Q: What are the target and the starting design?

A: The target is a bacterial S-adenosylmethionine decarboxylase proenzyme, and the binder is a nanobody, numbered sequentially along its chain. All structures and outcomes here come from structure prediction, not laboratory measurement.

Target: MGSTETYGDHFLVDLHGCDASVIGSVEPTQEALLAAAKRCGSTIIKYFFHQFSPTGVSGVILIAESHFSVHTWPENNFVAVDIYTSGEVMKPDIAIAFLQDAFNAQRVEVFRVTRGQIEAGAVQDDE

Starting design: QVQLQESGGGLVQPGGSLRLSCAASGTILRSNFVGWYRQAPGKERELVASILVTDSTAYAESVEGRFTISRDNVKNTLYLQMNSLKPEDTAMYYCRDNSDNSWGQGTQVTVSS

Modelled complex:
């Protein structure tokens, strides 16, 4: 993690150039998200995925460590995934790599937002 | 067009060490997701180590504590330090810029007595 204690990291994942036939349908999308959550070491509690008409999926997975969420735009070959982790056991890299391959994404952008810094912080690195 | 070139593989005895390098012609310094994969004969390619968003790192369970991934922004190079090597680490090792879905050609690591 970082050099200070936090309540976790939120990974915002943009997957571009995805396979529209996969990300348009709830069954393959749900299967991929659940598999990614299991592979990265999370403990799944509950989940819900919704099939939009004519195409597209939204879903959430509640995990012991916090959550996954997904929204797809098949018409733009795009998927937005959120991964919020509050522990050090979960390996988001593994989930993201799995989803990239499952959706056949041609480009992936990842941003990390640290949640709830426990020690109010001077920024000490990078200078 | 990004080209990734691995080097540093070879034959090593169990317990030995190797340092793999991945030289990039372009974008690995700008990538938020890079990693090393390996593929043993008859097996699927697996993620071994990765850097996610600056310096958040992750390792496959089988190599944790023995391998260290790092990135040198000046040399535009990704590294994999491999210590305490075991015969099961024998594989072709590839670097990948996951952000651009670019792969290197691979470097062979063979751990044998």
């Amino acid at each position: 993690m970082g050099s200070t204690e936090t309540y976790g990291d939120h990974f915002l994942v943009d997957l571009h150039g995805c396979d529209a036939s996969v990300i348009g349908s709830v069954e393959p999308t749900q299967e991929a998200l659940l598999a990614a959550a299991k592979r990265c070491g999370s403990t799944i509690i509950k989940y819900f995925f919704h099939q939009f008409s004519p195409t597209g999926v939204s879903g959430v997975i509640l995990i012991a460590e916090s959550h996954f969420s997904v929204h797809t735009w098949p018409e733009n070959n795009f998927v937005a995934v959120d991964i919020y982790t509050s522990g050090e056991v979960m390996k988001p890299d593994i989930a993201i790599a799995f989803l990239q391959d499952a959706f056949n994404a041609q480009r992936v952008e990842v941003f990390r937002v640290t949640r709830g810094q426990i020690e109010a912080g001077a920024v000490q690195d990078d200078e | 067009q990004v080209q990734l070139q691995e080097s540093g593989g070879g034959l090593v005895q169990p317990g030995g060490s190797l340092r793999l390098s991945c030289a990039a012609s372009g974008t690995i310094l700008r990538s938020n997701f890079v990693g090393w994969y390996r593929q043993a004969p008859g097996k699927e390619r697996e993620l071994v180590a990765s850097i996610l968003v600056t310096d958040s790192t992750a390792y496959a369970e089988s190599v944790e504590g023995r391998f260290t991934i790092s990135r040198d922004n000046v040399k535009n190079t990704l590294y994999l330090q491999m210590n305490s090597l075991k015969p099961e680490d024998t594989a072709m090792y590839y670097c990948r810029d996951n952000s651009d879905n670019s792969w290197g050609q691979g470097t062979q690591v063979t751990v044998s007595s």

Q: How does the nanobody sit?

A: It covers a target helix and the neighboring strands. Its Phe33 lies against helix residues Asp93, Ile96 and Ala97. In CDR2, Ser50 hydrogen-bonds to the target's Asp93, while Leu52 and Val53 together cover the target's Phe11, Ile96, Val110 and Arg112. The binder's Glu64 and Arg96 form salt bridges with the target's Lys91 and Asp101, respectively.

Q: What does R30S+S31N+S56K do?

A: It ranks higher and becomes the incumbent. CDR1 positions 30 and 31 make no stable target contact before or after. In CDR2, Ser56 only grazes the target's Asp93 and Arg112, whereas the longer Lys56 lies against Phe11, Pro92 and Arg112. The binder's Asn32 also gains contact with the target's Glu109 and Val110. The added packing may help, though no mutation is isolated.

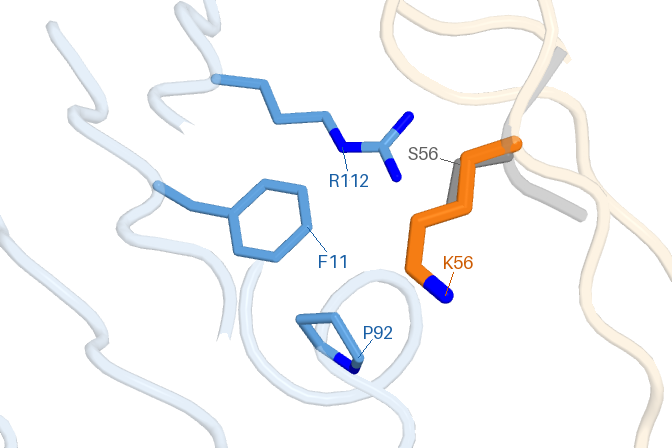
S56K with target Phe11, Pro92 and Arg112; in close-ups, the old side chain is gray, the new one orange and target residues blue. Dashes in these pictures mark polar contacts in a single prediction; a bond that most other predictions lack is treated as absent in the text.

Q: And V53Y+K56M?

A: This ranks lower, so the incumbent stays. Tyr53 only skims the target's Val110 and Arg112, where valine sits snugly, and Met56 keeps Phe11 but loses Pro92 and Arg112. The binder's Leu52 leaves the target's Ile96, while its Arg96 gains contact with Gln100. Looser CDR2 packing is a plausible cause.

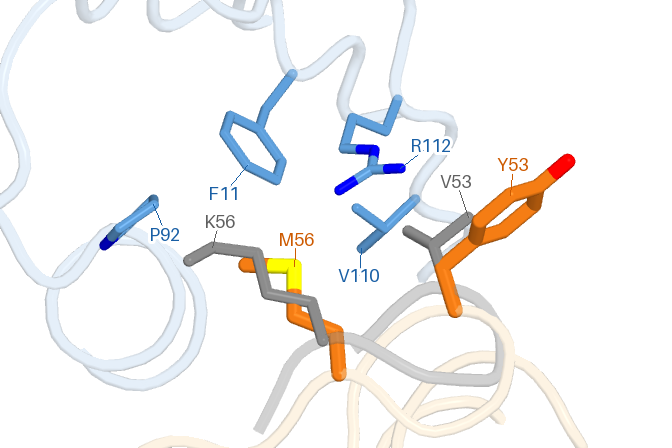
V53Y+K56M with target Phe11, Pro92, Val110 and Arg112.

Q: What about S50R?

A: It is predicted to be strongly deleterious. The serine's hydrogen bond to the target's Asp93 gives way to a complex that cannot be modelled reliably. Arginine complements aspartate in charge, but probably lacks room this close to the helix.

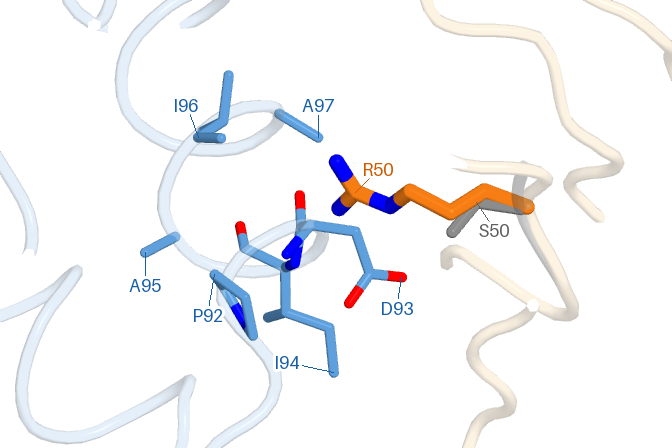
S50R laid onto the incumbent's pose, with target Asp93, Ile94, Ile96 and Ala97.

Q: How does S50Y+N101F fare?

A: It ranks far lower, with no dependable binding arrangement. Aromatic rings replace Ser50, beside the target's Asp93, and CDR3's Asn101, against the target's Gln106. Crowding at position 50 would fit the arginine result, but Phe101 may contribute.

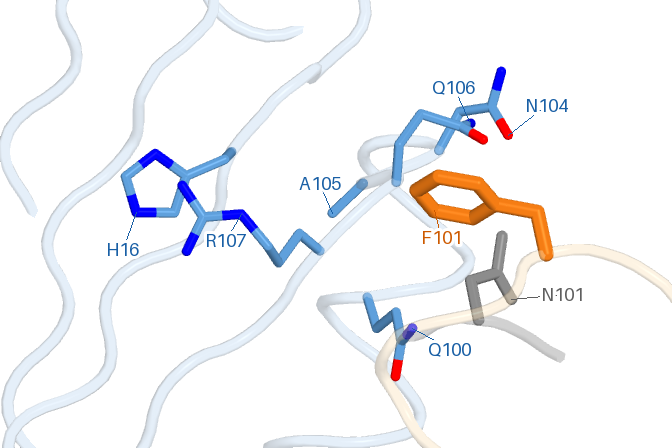
N101F laid onto the incumbent's pose, with target Gln100, Ala105, Gln106 and Arg107.

Q: What happens with L52R+D55E+S99N?

A: Binding is predicted to be much weaker, and the nanobody's placement becomes uncertain. In the incumbent, Leu52 covers a largely nonpolar target patch, Asp55 forms a salt bridge with the target's Arg112, and Ser99 hydrogen-bonds to the backbone of the target's Val108. Burying a charge at 52 could be costly, but all three contacts are at stake.

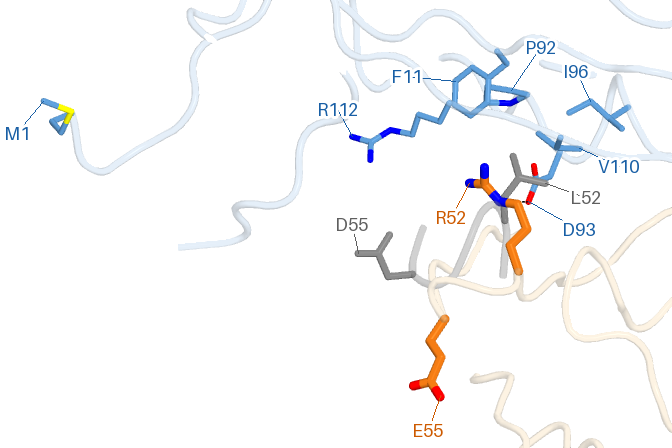
L52R+D55E with target Phe11, Asp93, Ile96, Val110 and Arg112.

Q: And I28T+I51Y?

A: The pair is predicted to be beneficial and is carried forward. CDR1 position 28 stays clear of the target, while CDR2 position 51 goes from no stable contact to brushing Asp93. The binder's Leu52 gains the target's Pro92 and its Asn101 hydrogen-bonds to Gln106, but its Asn32 loses Glu109 and Val110. Any benefit seems indirect, perhaps through loop positioning.

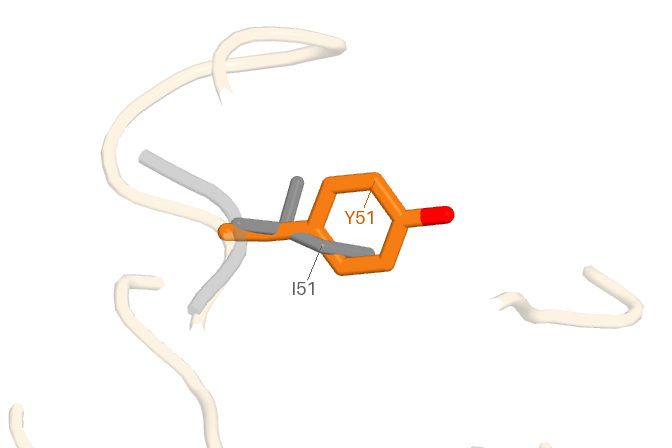
I51Y, with no target residue close enough to be drawn.

Q: What does D100N do?

A: It ranks higher and joins the incumbent. This CDR3 mutation removes a negative charge while preserving shape. Both residues only graze the target's Gln106, and elsewhere the binder's Ser50 gains packing against Asp93. The local contacts do not explain the improvement.

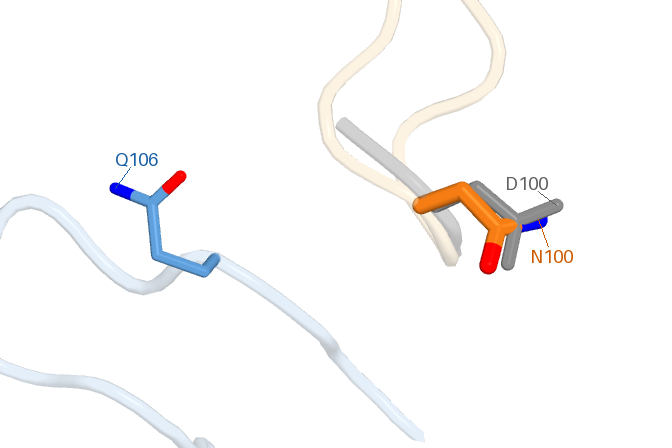
D100N with target Gln106.

Q: What about Y59F+R96K+N101Y?

A: This design ranks far lower, and no trustworthy complex emerges. The incumbent's Tyr59 bonds to the target's Lys91 through its backbone, which phenylalanine could in principle preserve. The shorter Lys96 may struggle to reproduce arginine's salt bridge with the target's Asp101, and Tyr101 adds bulk beside Gln106. Their effects cannot be separated.

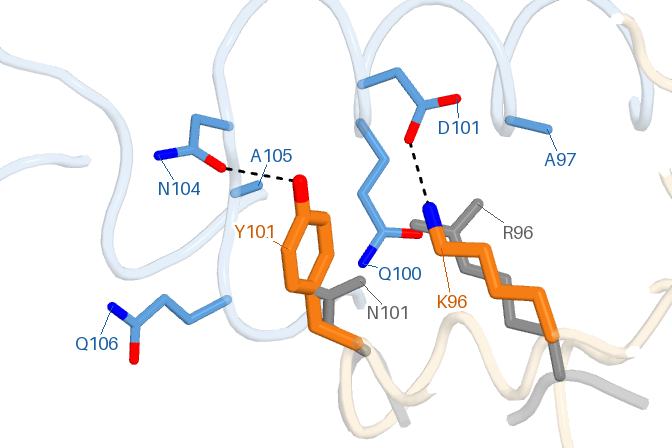
R96K+N101Y with target Gln100, Asp101 and Gln106.

Q: How does F33Y+K56R+R96I fare?

A: It is predicted to bind far more weakly, without a settled position on the target. Tyr33 adds a hydroxyl against the helix. Arg56 replaces a lysine that, in this incumbent, touches the target's Phe11 and Pro92 and forms a salt bridge with Asp93. Isoleucine at binder position 96 cannot pair with the target's Asp101, a plausible but unisolated cause.

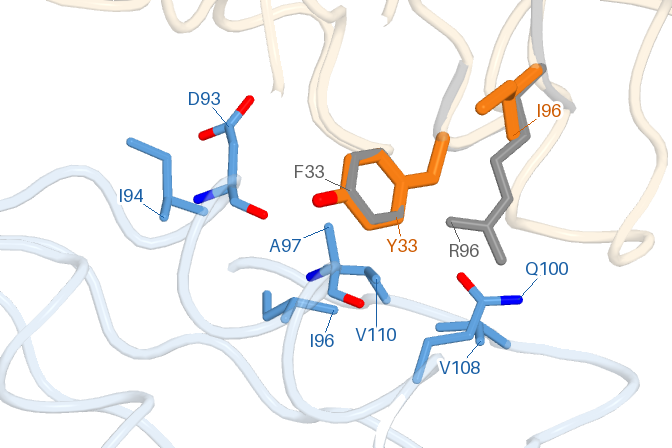
F33Y+R96I laid onto the incumbent's pose, with target Asp93, Ile96, Ala97 and Gln100.

Q: And F33K+V53Y+S99L?

A: The combination is predicted to be strongly deleterious, leaving the interface undefined. Lys33 swaps the ring covering the target's Ile96 and Ala97 for a flexible, charged chain, and Leu99 adds bulk beside the target's Val108. Tyr53 appeared earlier in a design that stayed docked, so the other mutations seem likelier causes.

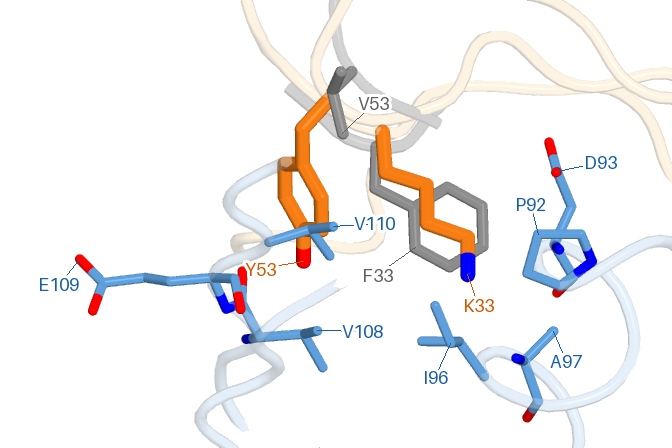
F33K+V53Y laid onto the incumbent's pose, with target Asp93, Ile96, Ala97 and Val110.

Q: What happens with F33Y+V53M+K56H?

A: It ranks lower and is not kept. Tyr33 retains the helix contacts and adds hydrogen bonds to the backbone of the target's Asp93 and Ala97. Met53 adds the target's Phe111 to valine's contacts. His56 still touches Phe11 and Pro92, but a hydrogen bond replaces the salt bridge to Asp93. Losing that charge pairing may outweigh the additions; more contacts need not mean a better design.

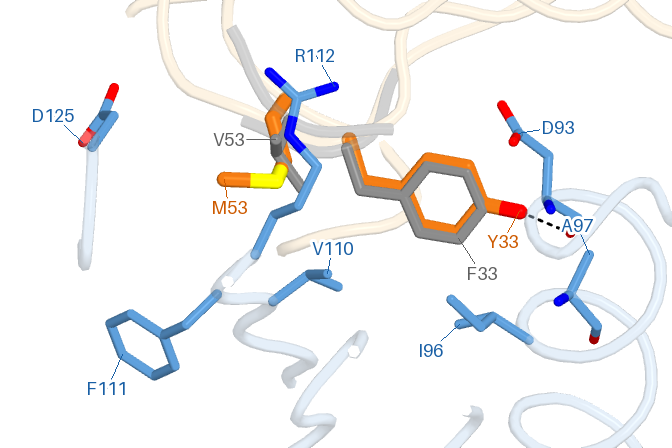
F33Y+V53M with target Asp93, Ile96, Ala97, Val110, Phe111 and Arg112.

Q: What about L29F?

A: It is predicted to be neutral, and the incumbent keeps leucine. Neither side chain at this CDR1 position makes a lasting target contact, which probably explains the indifference.

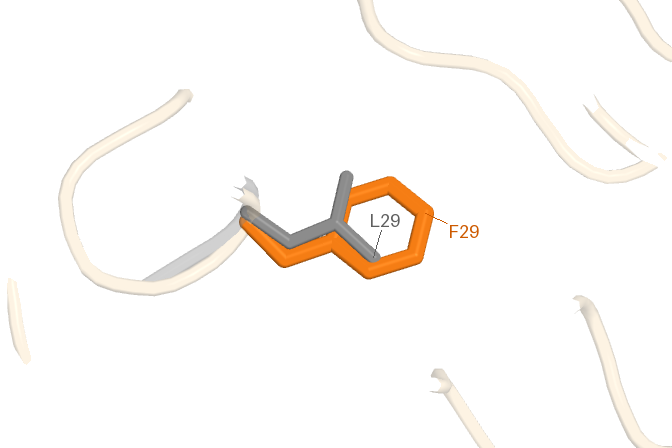
L29F, with no target residue close enough to be drawn.

Q: And S50N?

A: It ranks far lower, with no reliable docking. Asparagine can donate hydrogen bonds and is only modestly larger than serine, yet it fails to stand in beside the target's Asp93. This suggests tight limits on size and geometry.

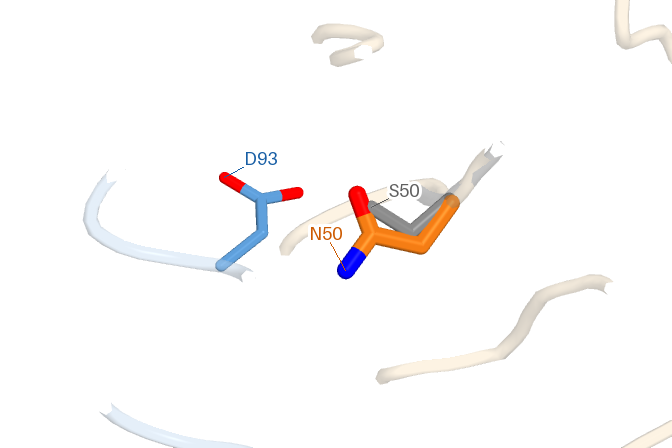
S50N laid onto the incumbent's pose, with target Asp93.

Q: How does S50W+T57Q fare?

A: Much weaker binding is predicted, and the model cannot place the nanobody with confidence. Tryptophan replaces the serine bonded to the target's Asp93, while glutamine replaces a CDR2 threonine that only brushes it. Given the single mutations at 50, tryptophan's bulk is the likelier problem.

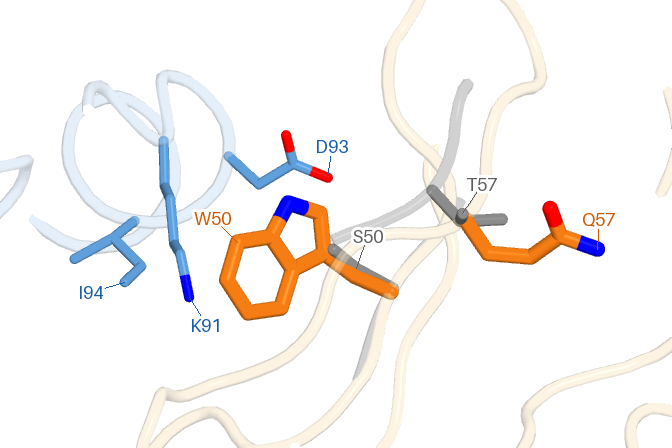
S50W+T57Q laid onto the incumbent's pose, with target Lys91, Asp93 and Ile94.

Q: What does L52R+T57H do?

A: It ranks far lower, and the binding geometry is unresolved. Thr57 has little contact to lose, whereas Leu52 nestles among the target's Phe11, Pro92, Asp93, Ile96 and Val110. Both Arg52 designs fare badly, suggesting this patch prefers a nonpolar side chain, though neither isolates the mutation.

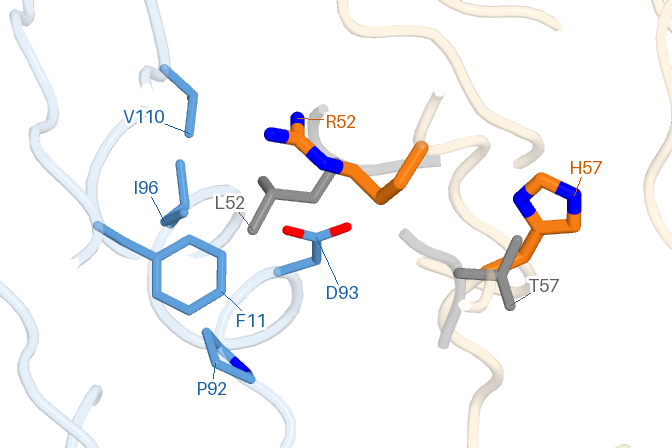
L52R+T57H with target Phe11, Pro92, Asp93, Ile96 and Val110.

Q: And S99Y?

A: It is predicted to be strongly deleterious. Tyr99 keeps the backbone hydrogen bond to the target's Val108 and adds contacts with Arg107 and Glu109. However, the binder's Ser50 and Ala58 lose their packing against the target's Asp93, and Lys56 loses its salt bridge. The ring may shift the nanobody, gaining at the strand at the helix's expense.

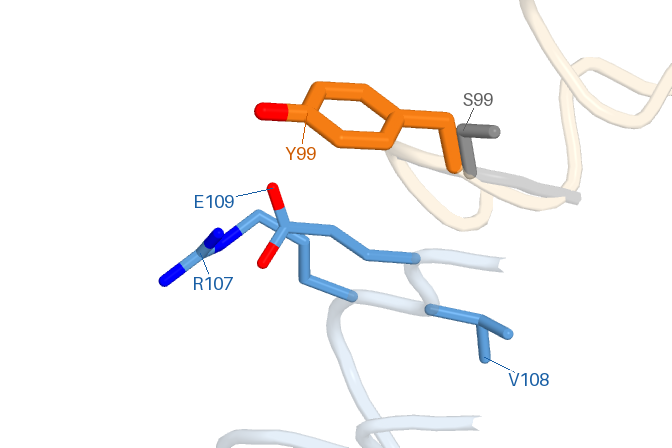
S99Y with target Arg107, Val108 and Glu109.

Q: Which design is best overall?

A: The one carrying I28T+R30S+S31N+I51Y+S56K+D100N, which ranks far higher than the start and has a confidently predicted interface.

Final design: QVQLQESGGGLVQPGGSLRLSCAASGTTLSNNFVGWYRQAPGKERELVASYLVTDKTAYAESVEGRFTISRDNVKNTLYLQMNSLKPEDTAMYYCRDNSNNSWGQGTQVTVSS

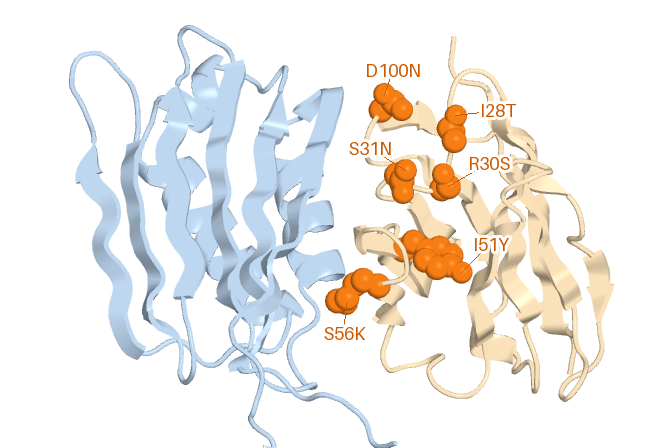
The final complex, with the target pale blue, the binder pale orange and side chains that differ from the start as orange spheres.

Q: What does this target want from a binder?

A: The predictions favor a close fit around the target's Asp93, with the binder's small Ser50 hydrogen-bonding to it and Lys56 supplying a positive charge. They favor aromatic Phe33 against the helix, and nonpolar Leu52 and Val53 over the patch around the target's Phe11, Ile96 and Val110. The best design also keeps salt bridges from its Arg96 to the target's Asp101 and from its Glu64 to Lys91, with a small Ser99 beside the target's Val108 and uncharged asparagine at binder position 100.

The clearest things to avoid are larger side chains at binder positions 50 and 99. Evidence from combined mutations also argues against charge at 33 or 52 and against replacing Lys56 or Arg96. Extra contacts are not favored when they cost the hold on the target's Asp93.